# Designing a nanobody against a RelE/ParE family toxin

The surface in question combines a helical stretch, part of a strand and several loops on a type II toxin-antitoxin system RelE/ParE family toxin from Niveispirillum sp. The binder is a nanobody (VHH), with three variable loops called CDR1, CDR2 and CDR3. All structures and binding outcomes here are computed predictions, and none has been measured.

Target sequence, possibly one domain of the protein: MPITWTAEAIGDLQSIRLYIADFNPAAAEGMARRLLDAAEGLVLFPARGERVAGNRRRLSTVPPYSIYYMLEQEQVVILRVLHDRRDISAL

Starting nanobody: QVQLVESGGGLVQAGGSLRLSCAASGRTSDIFLVGWFRQAPGKEREFVAAIEWDSGITYYADSVKGRFTISRDNAKNTVYLQMNSLKPEDTAVYYCAARRDPRGYPPRSGFAYWGQGTQVTVSS

The predicted pose of the binder on its target:
């Protein structure tokens, strides 16, 4: 299945990198790589994430972050990458 | 306003242990991340360890991984740094710092609150 990243999800990933890089640049690159690898795993196992609402799913294999995505027209769409402790009620 | 007070520094022989404490007071509900930094004479201040206030997720500099452990006591608004297997290279003034901004930006203004520091000296 092809993977598409929304502009919001790309921005989320960059914000996470910048936050960690403020104090630990090596850890920032490590976290970014782990999140990218987890999202790429959805190519093979697109239904792996927990259902959260409608056709949206959450993958929580890289704490403290969750990858929110949907399965749409034979593709995986990465919607957001959010910290588990953020208020996500507005999603 | 958040105030940070470090304690627990001292003189210890190589291979020994110390536990540093960082007590937070004031408006602590806004704290997102608490970290330890250290500065040796003639060197730049460097990151040691950090803990996210609510999630408990920890970060360590490579030089201290496996030897240092950061933790938080929620009831006491206190962050601890357990330092084991100490080396002379760990000799520095250790600073506690806190940041309110979860977005981590801009980098230098991210840690808004700093303690006055506690000296750790590791003799051979």
């Amino acid at each position: 299945m092809p993977i598409t990243w929304t502009a919001e999800a790309i921005g989320d990933l960059q914000s996470i990198r910048l936050y960690i890089a403020d104090f630990n640049p090596a850890a920032a690159e490590g976290m970014a790589r782990r999140l990218l690898d987890a999202a790429e795993g959805l190519v093979l196992f697109p239904a792996r994430g927990e259902r959260v609402a409608g056709n949206r799913r959450r993958l929580s294999t890289v704490p403290p972050y969750s990858i929110y995505y949907m399965l749409e027209q034979e593709q995986v769409v990465i919607l957001r990458v959010l910290h588990d402790r953020r208020d996500i009620s507005a999603l | 306003q958040v105030q940070l007070v470090e304690s627990g520094g001292g003189l210890v022989q190589a291979g020994g242990s110390l536990r540093l404490s960082c007590a937070a007071s004031g408006r602590t509900s806004d704290i997102f991340l608490v970290g330890w930094f250290r500065q040796a004479p003639g060197k730049e201040r460097e990151f040691v360890a950090a803990i996210e206030w609510d999630s408990g997720i920890t970060y360590y500099a490579d030089s201290v991984k496996g030897r240092f452990t950061i933790s938080r006591d929620n009831a006491k608004n206190t962050v601890y740094l357990q330092m084991n297997s100490l080396k002379p290279e760990d000799t520095a003034v250790y600073y506690c710092a806190a940041r309110r901004d979860p977005r981590g930006y801009p980098p230098r203004s991210g840690f808004a609150y700093w303690g006055q520091g506690t000296q750790v000296t590791v003799s051979s």

Numbering runs sequentially along each chain and follows no antibody scheme. Substitutions are always in the binder. Each variant is built on and compared with the template, meaning the best design so far. At the outset this is the starting nanobody, which has no reliable predicted position on the toxin.

## L33H and P107G

Q: What happens when L33H adds polarity to CDR1 and P107G removes a rigid proline from CDR3?

A: The variant ranks lower. Neither it nor the template docks reliably, so contacts cannot explain the difference. Both substitutions are dropped.

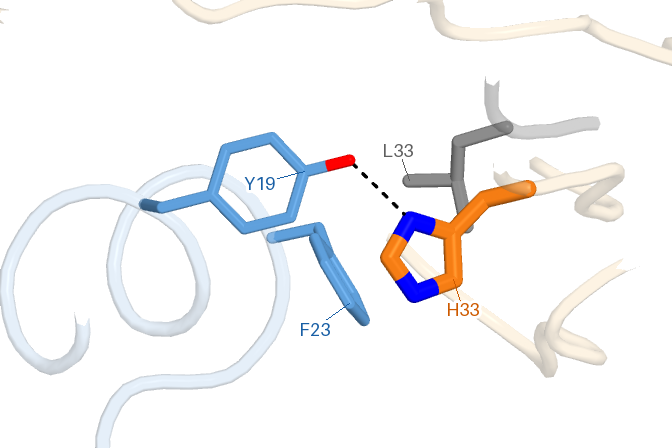
L33H near target Y19 and F23, with the old side chain gray, the new one orange and target residues blue. Throughout, dashed lines are the polar contacts of just the one model drawn; the text goes by what most predictions agree on, which may be fewer bonds.

## S55Q

Q: How does S55Q, a longer polar side chain in CDR2, fare?

A: It is inferior by the score. Placement stays uncertain with either residue, leaving no structural explanation, and serine stays.

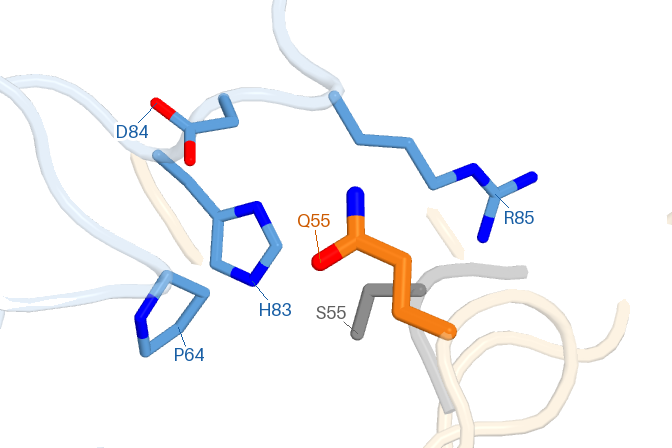
S55Q with target P64, H83, D84 and R85.

## Y59R

Q: What comes of Y59R, which trades a CDR2 aromatic ring for a positive charge?

A: This variant ranks lower and is set aside. There is no trustworthy complex before or after from which to read a cause.

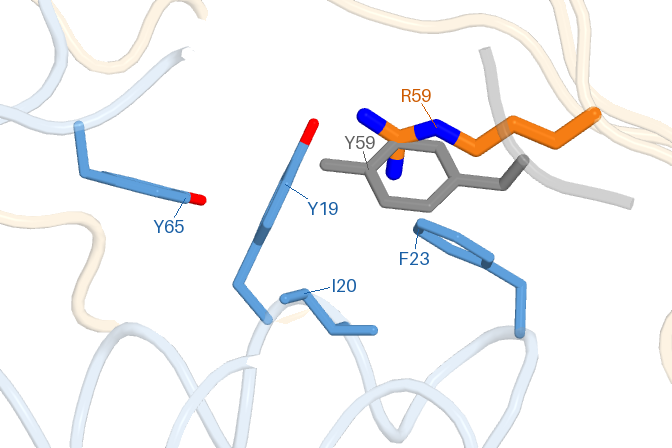
Y59R with target Y19, I20, F23 and Y65.

## Y59D and R108F

Q: What about a negative charge there, Y59D, together with an aromatic ring in CDR3, R108F?

A: The pair ranks lower. The binding mode remains unresolved and the two effects cannot be separated, so the starting design is still the template.

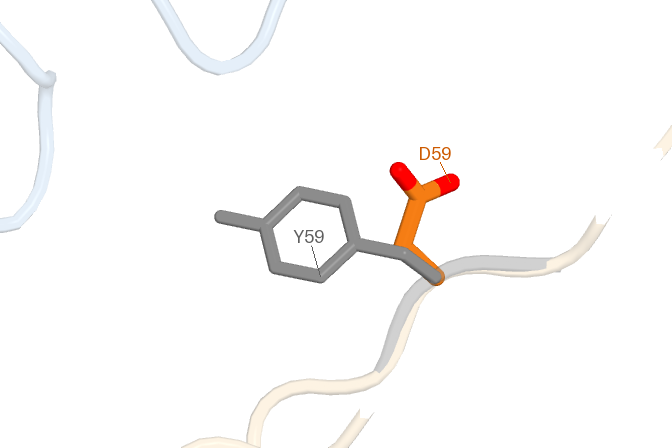
Y59D, with the old binder laid onto the new pose and no target residue close enough to draw.

## F32I

Q: What does F32I do by replacing a flat ring in CDR1 with a smaller, branched hydrocarbon?

A: It ranks far higher and becomes the template. The nanobody now has a credible position, with I32 resting against target Y19 and R85. Isoleucine suits both a tyrosine ring and the hydrocarbon stem of an arginine. It may fit where phenylalanine is too bulky, although there are no dependable earlier contacts to compare.

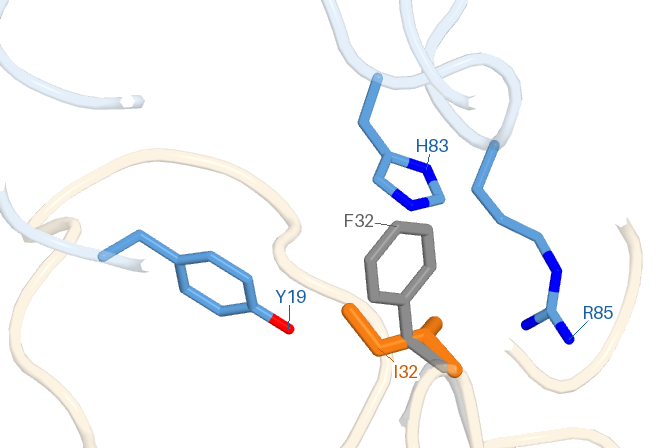
F32I with target Y19, H83 and R85, the old binder laid onto the new pose.

## S55F

Q: How does the design respond to a large aromatic residue in CDR2, S55F?

A: The variant is far inferior by the score. S55 only grazes target P63 and P64, and with phenylalanine the complex can no longer be placed with confidence. This edge of the interface may have little room, so serine is retained.

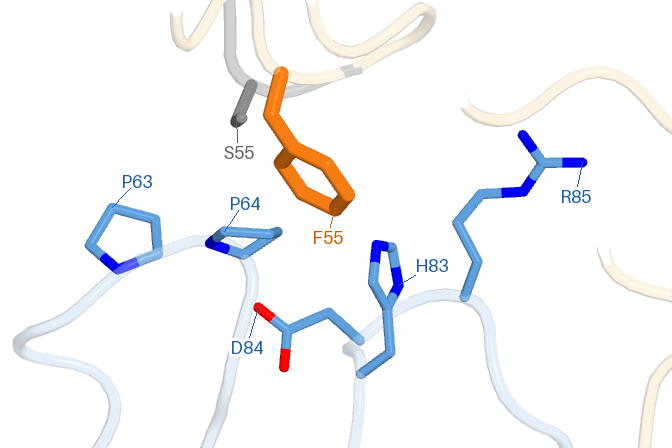
S55F with target P63, P64, H83, D84 and R85.

## I57V and Y105T

Q: What follows from shrinking two side chains, with I57V in CDR2 and Y105T in CDR3?

A: The variant ranks higher, and both substitutions enter the template. Valine keeps the nonpolar contact that isoleucine makes with target P63. Position 105 exchanges a faint contact with target R86 for an equally faint one with target S15. These small shifts do not explain the gain, and neither substitution can take the credit alone.

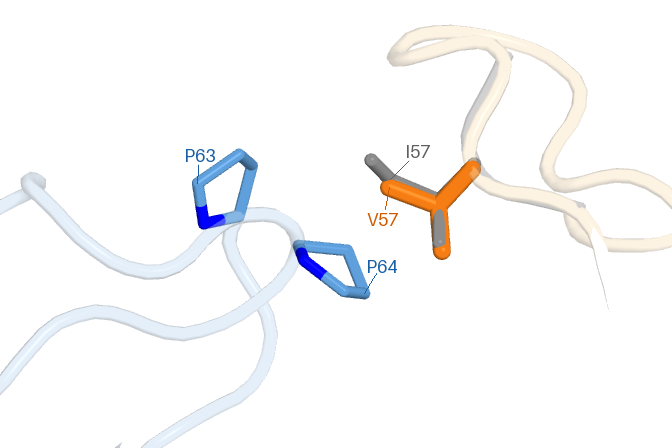
I57V with target P63 and P64.

## D30N and S109G

Q: Where does the design land when D30N removes a CDR1 charge and S109G removes a CDR3 side chain?

A: It ranks about level with the template, which is kept. Position 30 brushes target R85 before and after, as position 109 does target D22. Both seem peripheral: a negative charge merely lying near an arginine need not contribute much.

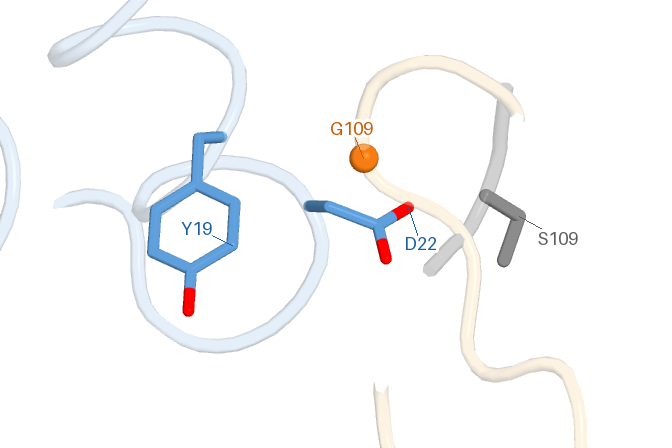
S109G with target Y19 and D22.

## S29E and D54P

Q: What is the effect of adding an acid to CDR1 with S29E while removing one from CDR2 with D54P?

A: The pair ranks far lower and is discarded. Position 29 keeps its backbone hydrogen bond to target R85, a bond that needs no particular side chain. D54, however, forms a salt bridge with R85, whereas proline has no lasting contact with the toxin. Binder E52 gains a hydrogen bond to target Y19, and binder P107 settles against the same tyrosine, without making up the loss. The missing charge pair is the likeliest cause, though proline could also distort the loop and S29E is not tested alone.

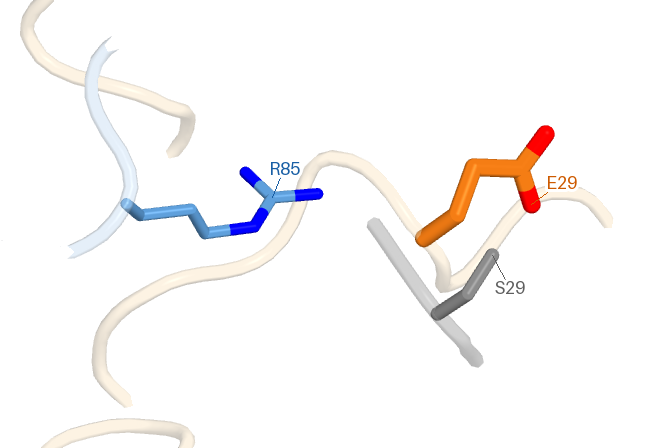
S29E with target R85.

## P102F and A112D

Q: How do two CDR3 substitutions, the aromatic P102F and the acidic A112D, perform together?

A: They are superior by the score and are both carried forward. P102 lies against target H83 and R85, while F102 spans Y19, H83 and R86, a suitable setting for a ring that can meet other rings and an arginine. Elsewhere, binder D101 gains a salt bridge with target R85, and binder P107 meets target Y19. Position 112 makes no persistent contact in either form. A better-seated CDR3 is a plausible explanation, but the gain belongs to the pair.

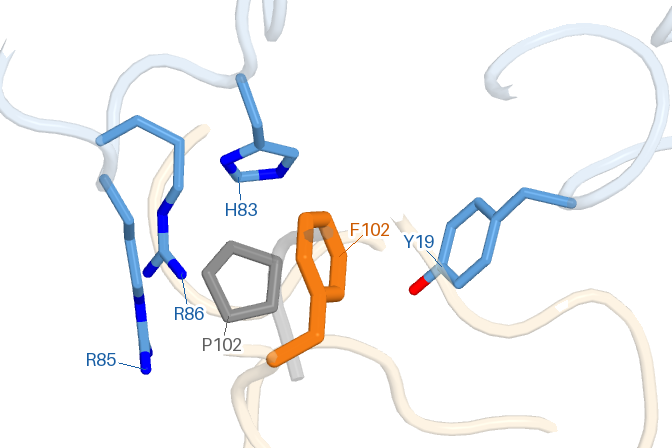
P102F with target Y19, H83, R85 and R86.

## F111Y

Q: What difference does one added hydroxyl in CDR3, F111Y, make?

A: The variant ranks far lower, so phenylalanine stays. F111 sits against target F23, and the tyrosine version has no reliable docking. The hydroxyl may crowd this nonpolar contact or be buried without a hydrogen-bond partner.

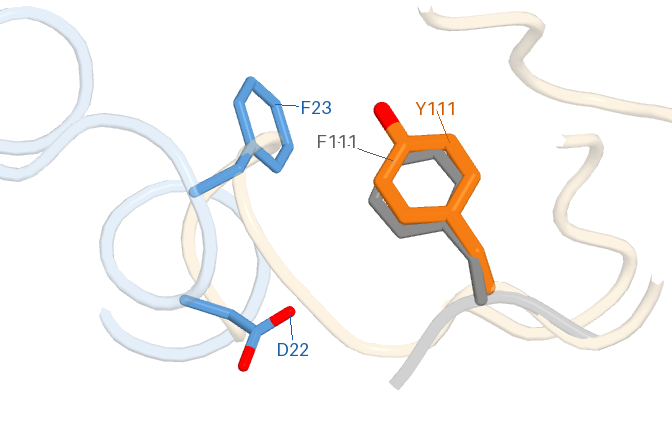
F111Y with target D22 and F23, the variant laid onto the earlier design's pose.

## S55V and D101Y

Q: How does the template compare with a variant carrying S55V in CDR2 and D101Y in CDR3?

A: The variant is far inferior by the score and is not kept. Valine touches target P64 more fully than serine does, and binder I32 picks up target Y19. But Y101 replaces the salt bridge to target R85 with packing against R85 and R86, and binder F102 loses target Y19 and H83. The added packing appears to be a poor trade for the charge pair and the neighboring ring's fit, though valine may share the blame.

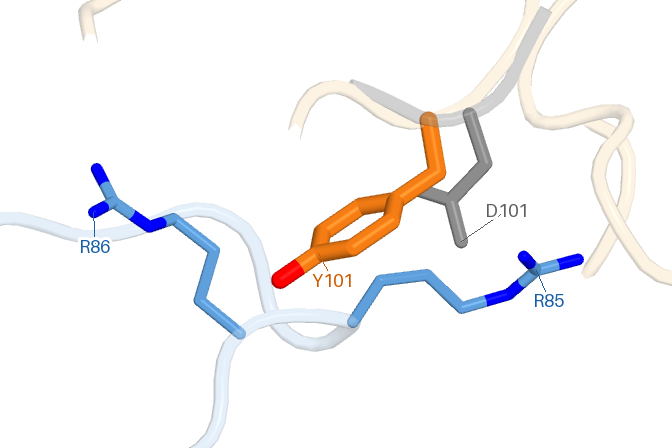
D101Y with target R85 and R86.

## Y59R and R103K

Q: What does Y59R do on the present template, alongside the charge-preserving R103K in CDR3?

A: The result ranks far lower, and both are dropped. Y59 covers target I20, F23 and A27, a hydrophobic patch on the helical face, while R103 has no stable target contact. The variant's placement is uncertain. Putting a charge on that patch is the more likely problem, consistent with the earlier lower ranks of variants with arginine or aspartate at 59.

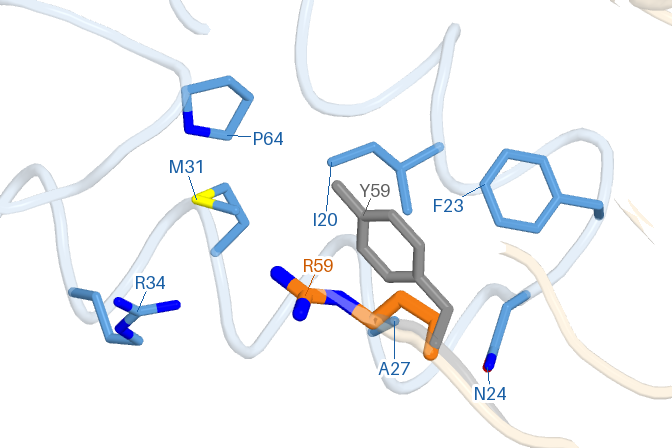
Y59R with target I20, F23, N24 and A27 among others, the variant laid onto the earlier design's pose.

## R108G

Q: What happens when R108G strips a long, charged side chain from CDR3?

A: It ranks lower, and arginine remains. R108 has no consistent contact with the toxin, and G108 just skims target Y19. Binder P107 loses its packing against Y19 while binder I32 gains it. Glycine may loosen the loop, which suggests that a residue can matter without gripping the target itself.

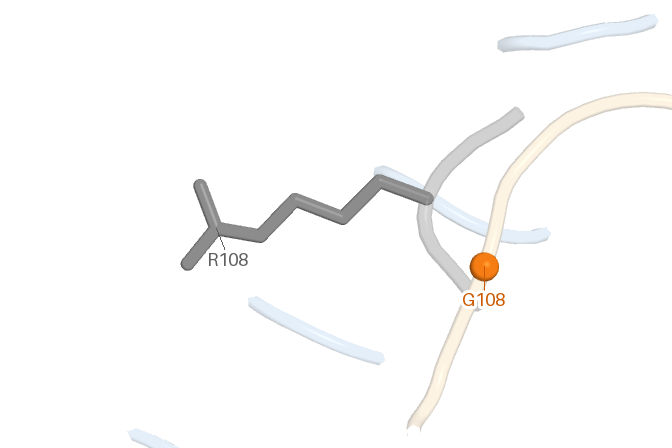
R108G, with the old binder laid onto the new pose and no target residue close enough to draw.

## L33T

Q: How does the shorter, more polar side chain of L33T fare in CDR1?

A: By the score it is far inferior, so leucine is kept. L33 presses against target F23, and with threonine no convincing complex is predicted. Leucine probably supplies both the reach and the nonpolar surface that the ring calls for. The earlier variant containing polar L33H also ranks lower, though it is weaker evidence.

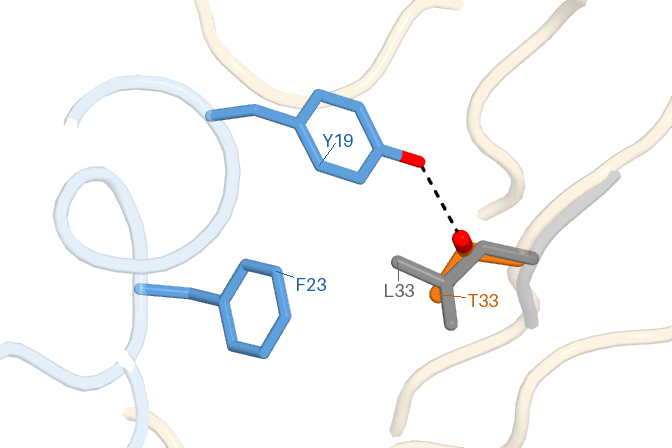
L33T with target Y19 and F23.

## D101L and G110M

Q: What comes of placing two hydrophobic side chains in CDR3, with D101L and G110M?

A: The variant ranks far lower and the template stands. Leucine still touches target R85 but cannot form a salt bridge. G110's backbone hydrogen bond to target D22 gives way to methionine packing against Y19 and D22. Binder F102 also loses target Y19 and H83, and binder P107 loses Y19. Either substitution could be unseating the loop.

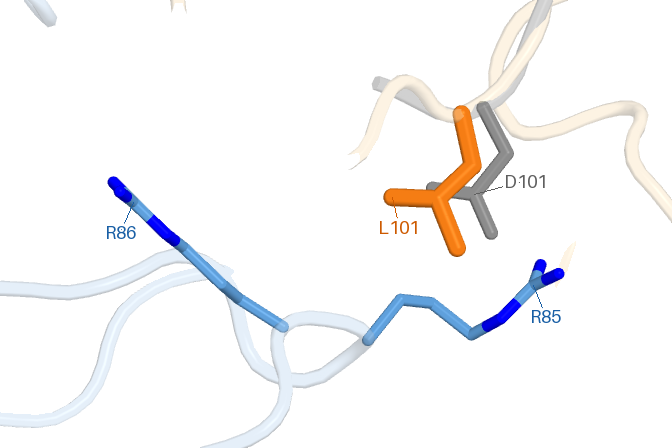
D101L with target R85 and R86.

## D101W and S109Y

Q: And if CDR3 receives two large aromatic residues, D101W and S109Y?

A: This pair ranks far lower and is left behind. Tryptophan lies against target R85 and R86 in place of the salt bridge, while Y109 has only the marginal contact with target D22 that serine has. Tyrosine, leucine and tryptophan at 101 all remove the charge pair and all accompany large drops. That points to the aspartate's importance, although each comes with a second substitution.

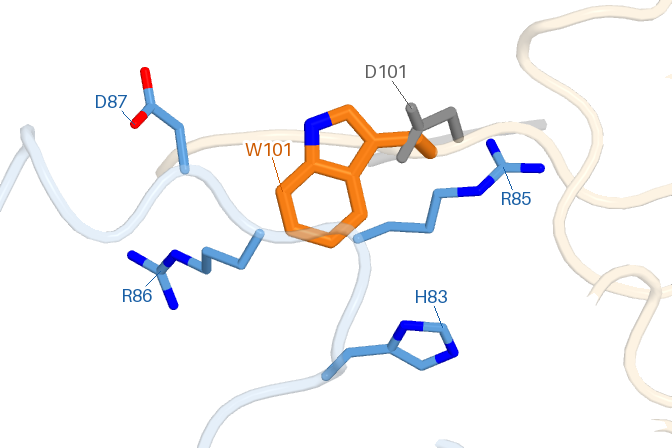
D101W with target H83, R85, R86 and D87.

## The resulting design

The best design overall carries F32I, I57V, Y105T, P102F and A112D. It ranks far higher than the start and has a confidently predicted interface.

Final sequence: QVQLVESGGGLVQAGGSLRLSCAASGRTSDIILVGWFRQAPGKEREFVAAIEWDSGVTYYADSVKGRFTISRDNAKNTVYLQMNSLKPEDTAVYYCAARRDFRGTPPRSGFDYWGQGTQVTVSS

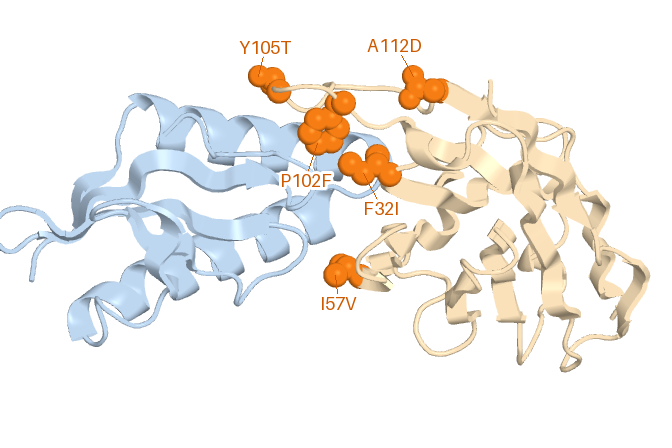
The whole final complex, with the target pale blue, the binder pale orange and side chains that differ from the start as orange spheres.

## What this target wants from a binder

The predictions favor a close hydrophobic fit around target F23, supplied by binder L33, Y59 and F111 together with framework F47. Y59 also covers target I20 and A27. Nearby, target Y19 meets binder F102, P107 and R99. The arginine, which no variant tests, also hydrogen-bonds to Y19's backbone and forms a salt bridge with target D22. Backbone hydrogen bonds from binder G110 to target D22 and binder Y60 to target N24 complete this side.

Around target R85, the predictions favor acids placed to form salt bridges, at binder positions 54 and 101. Backbone hydrogen bonds from binder S29 and I31 and packing from I32 support them, and isoleucine in place of phenylalanine at 32 is the one gain traced to a single substitution. An aromatic ring at 102 appears well suited to linking target Y19, H83 and R86. Binder V57 provides compact nonpolar cover for target P63 and P64, and binder E52 touches P64 and hydrogen-bonds to target H83.

The predictions disfavor added polarity or charge at binder positions 33, 59 and 111, side chains larger than serine at 55, and glycine at 108. They also disfavor variants that give up either salt bridge to R85 or the backbone bond at 110, even when new packing appears.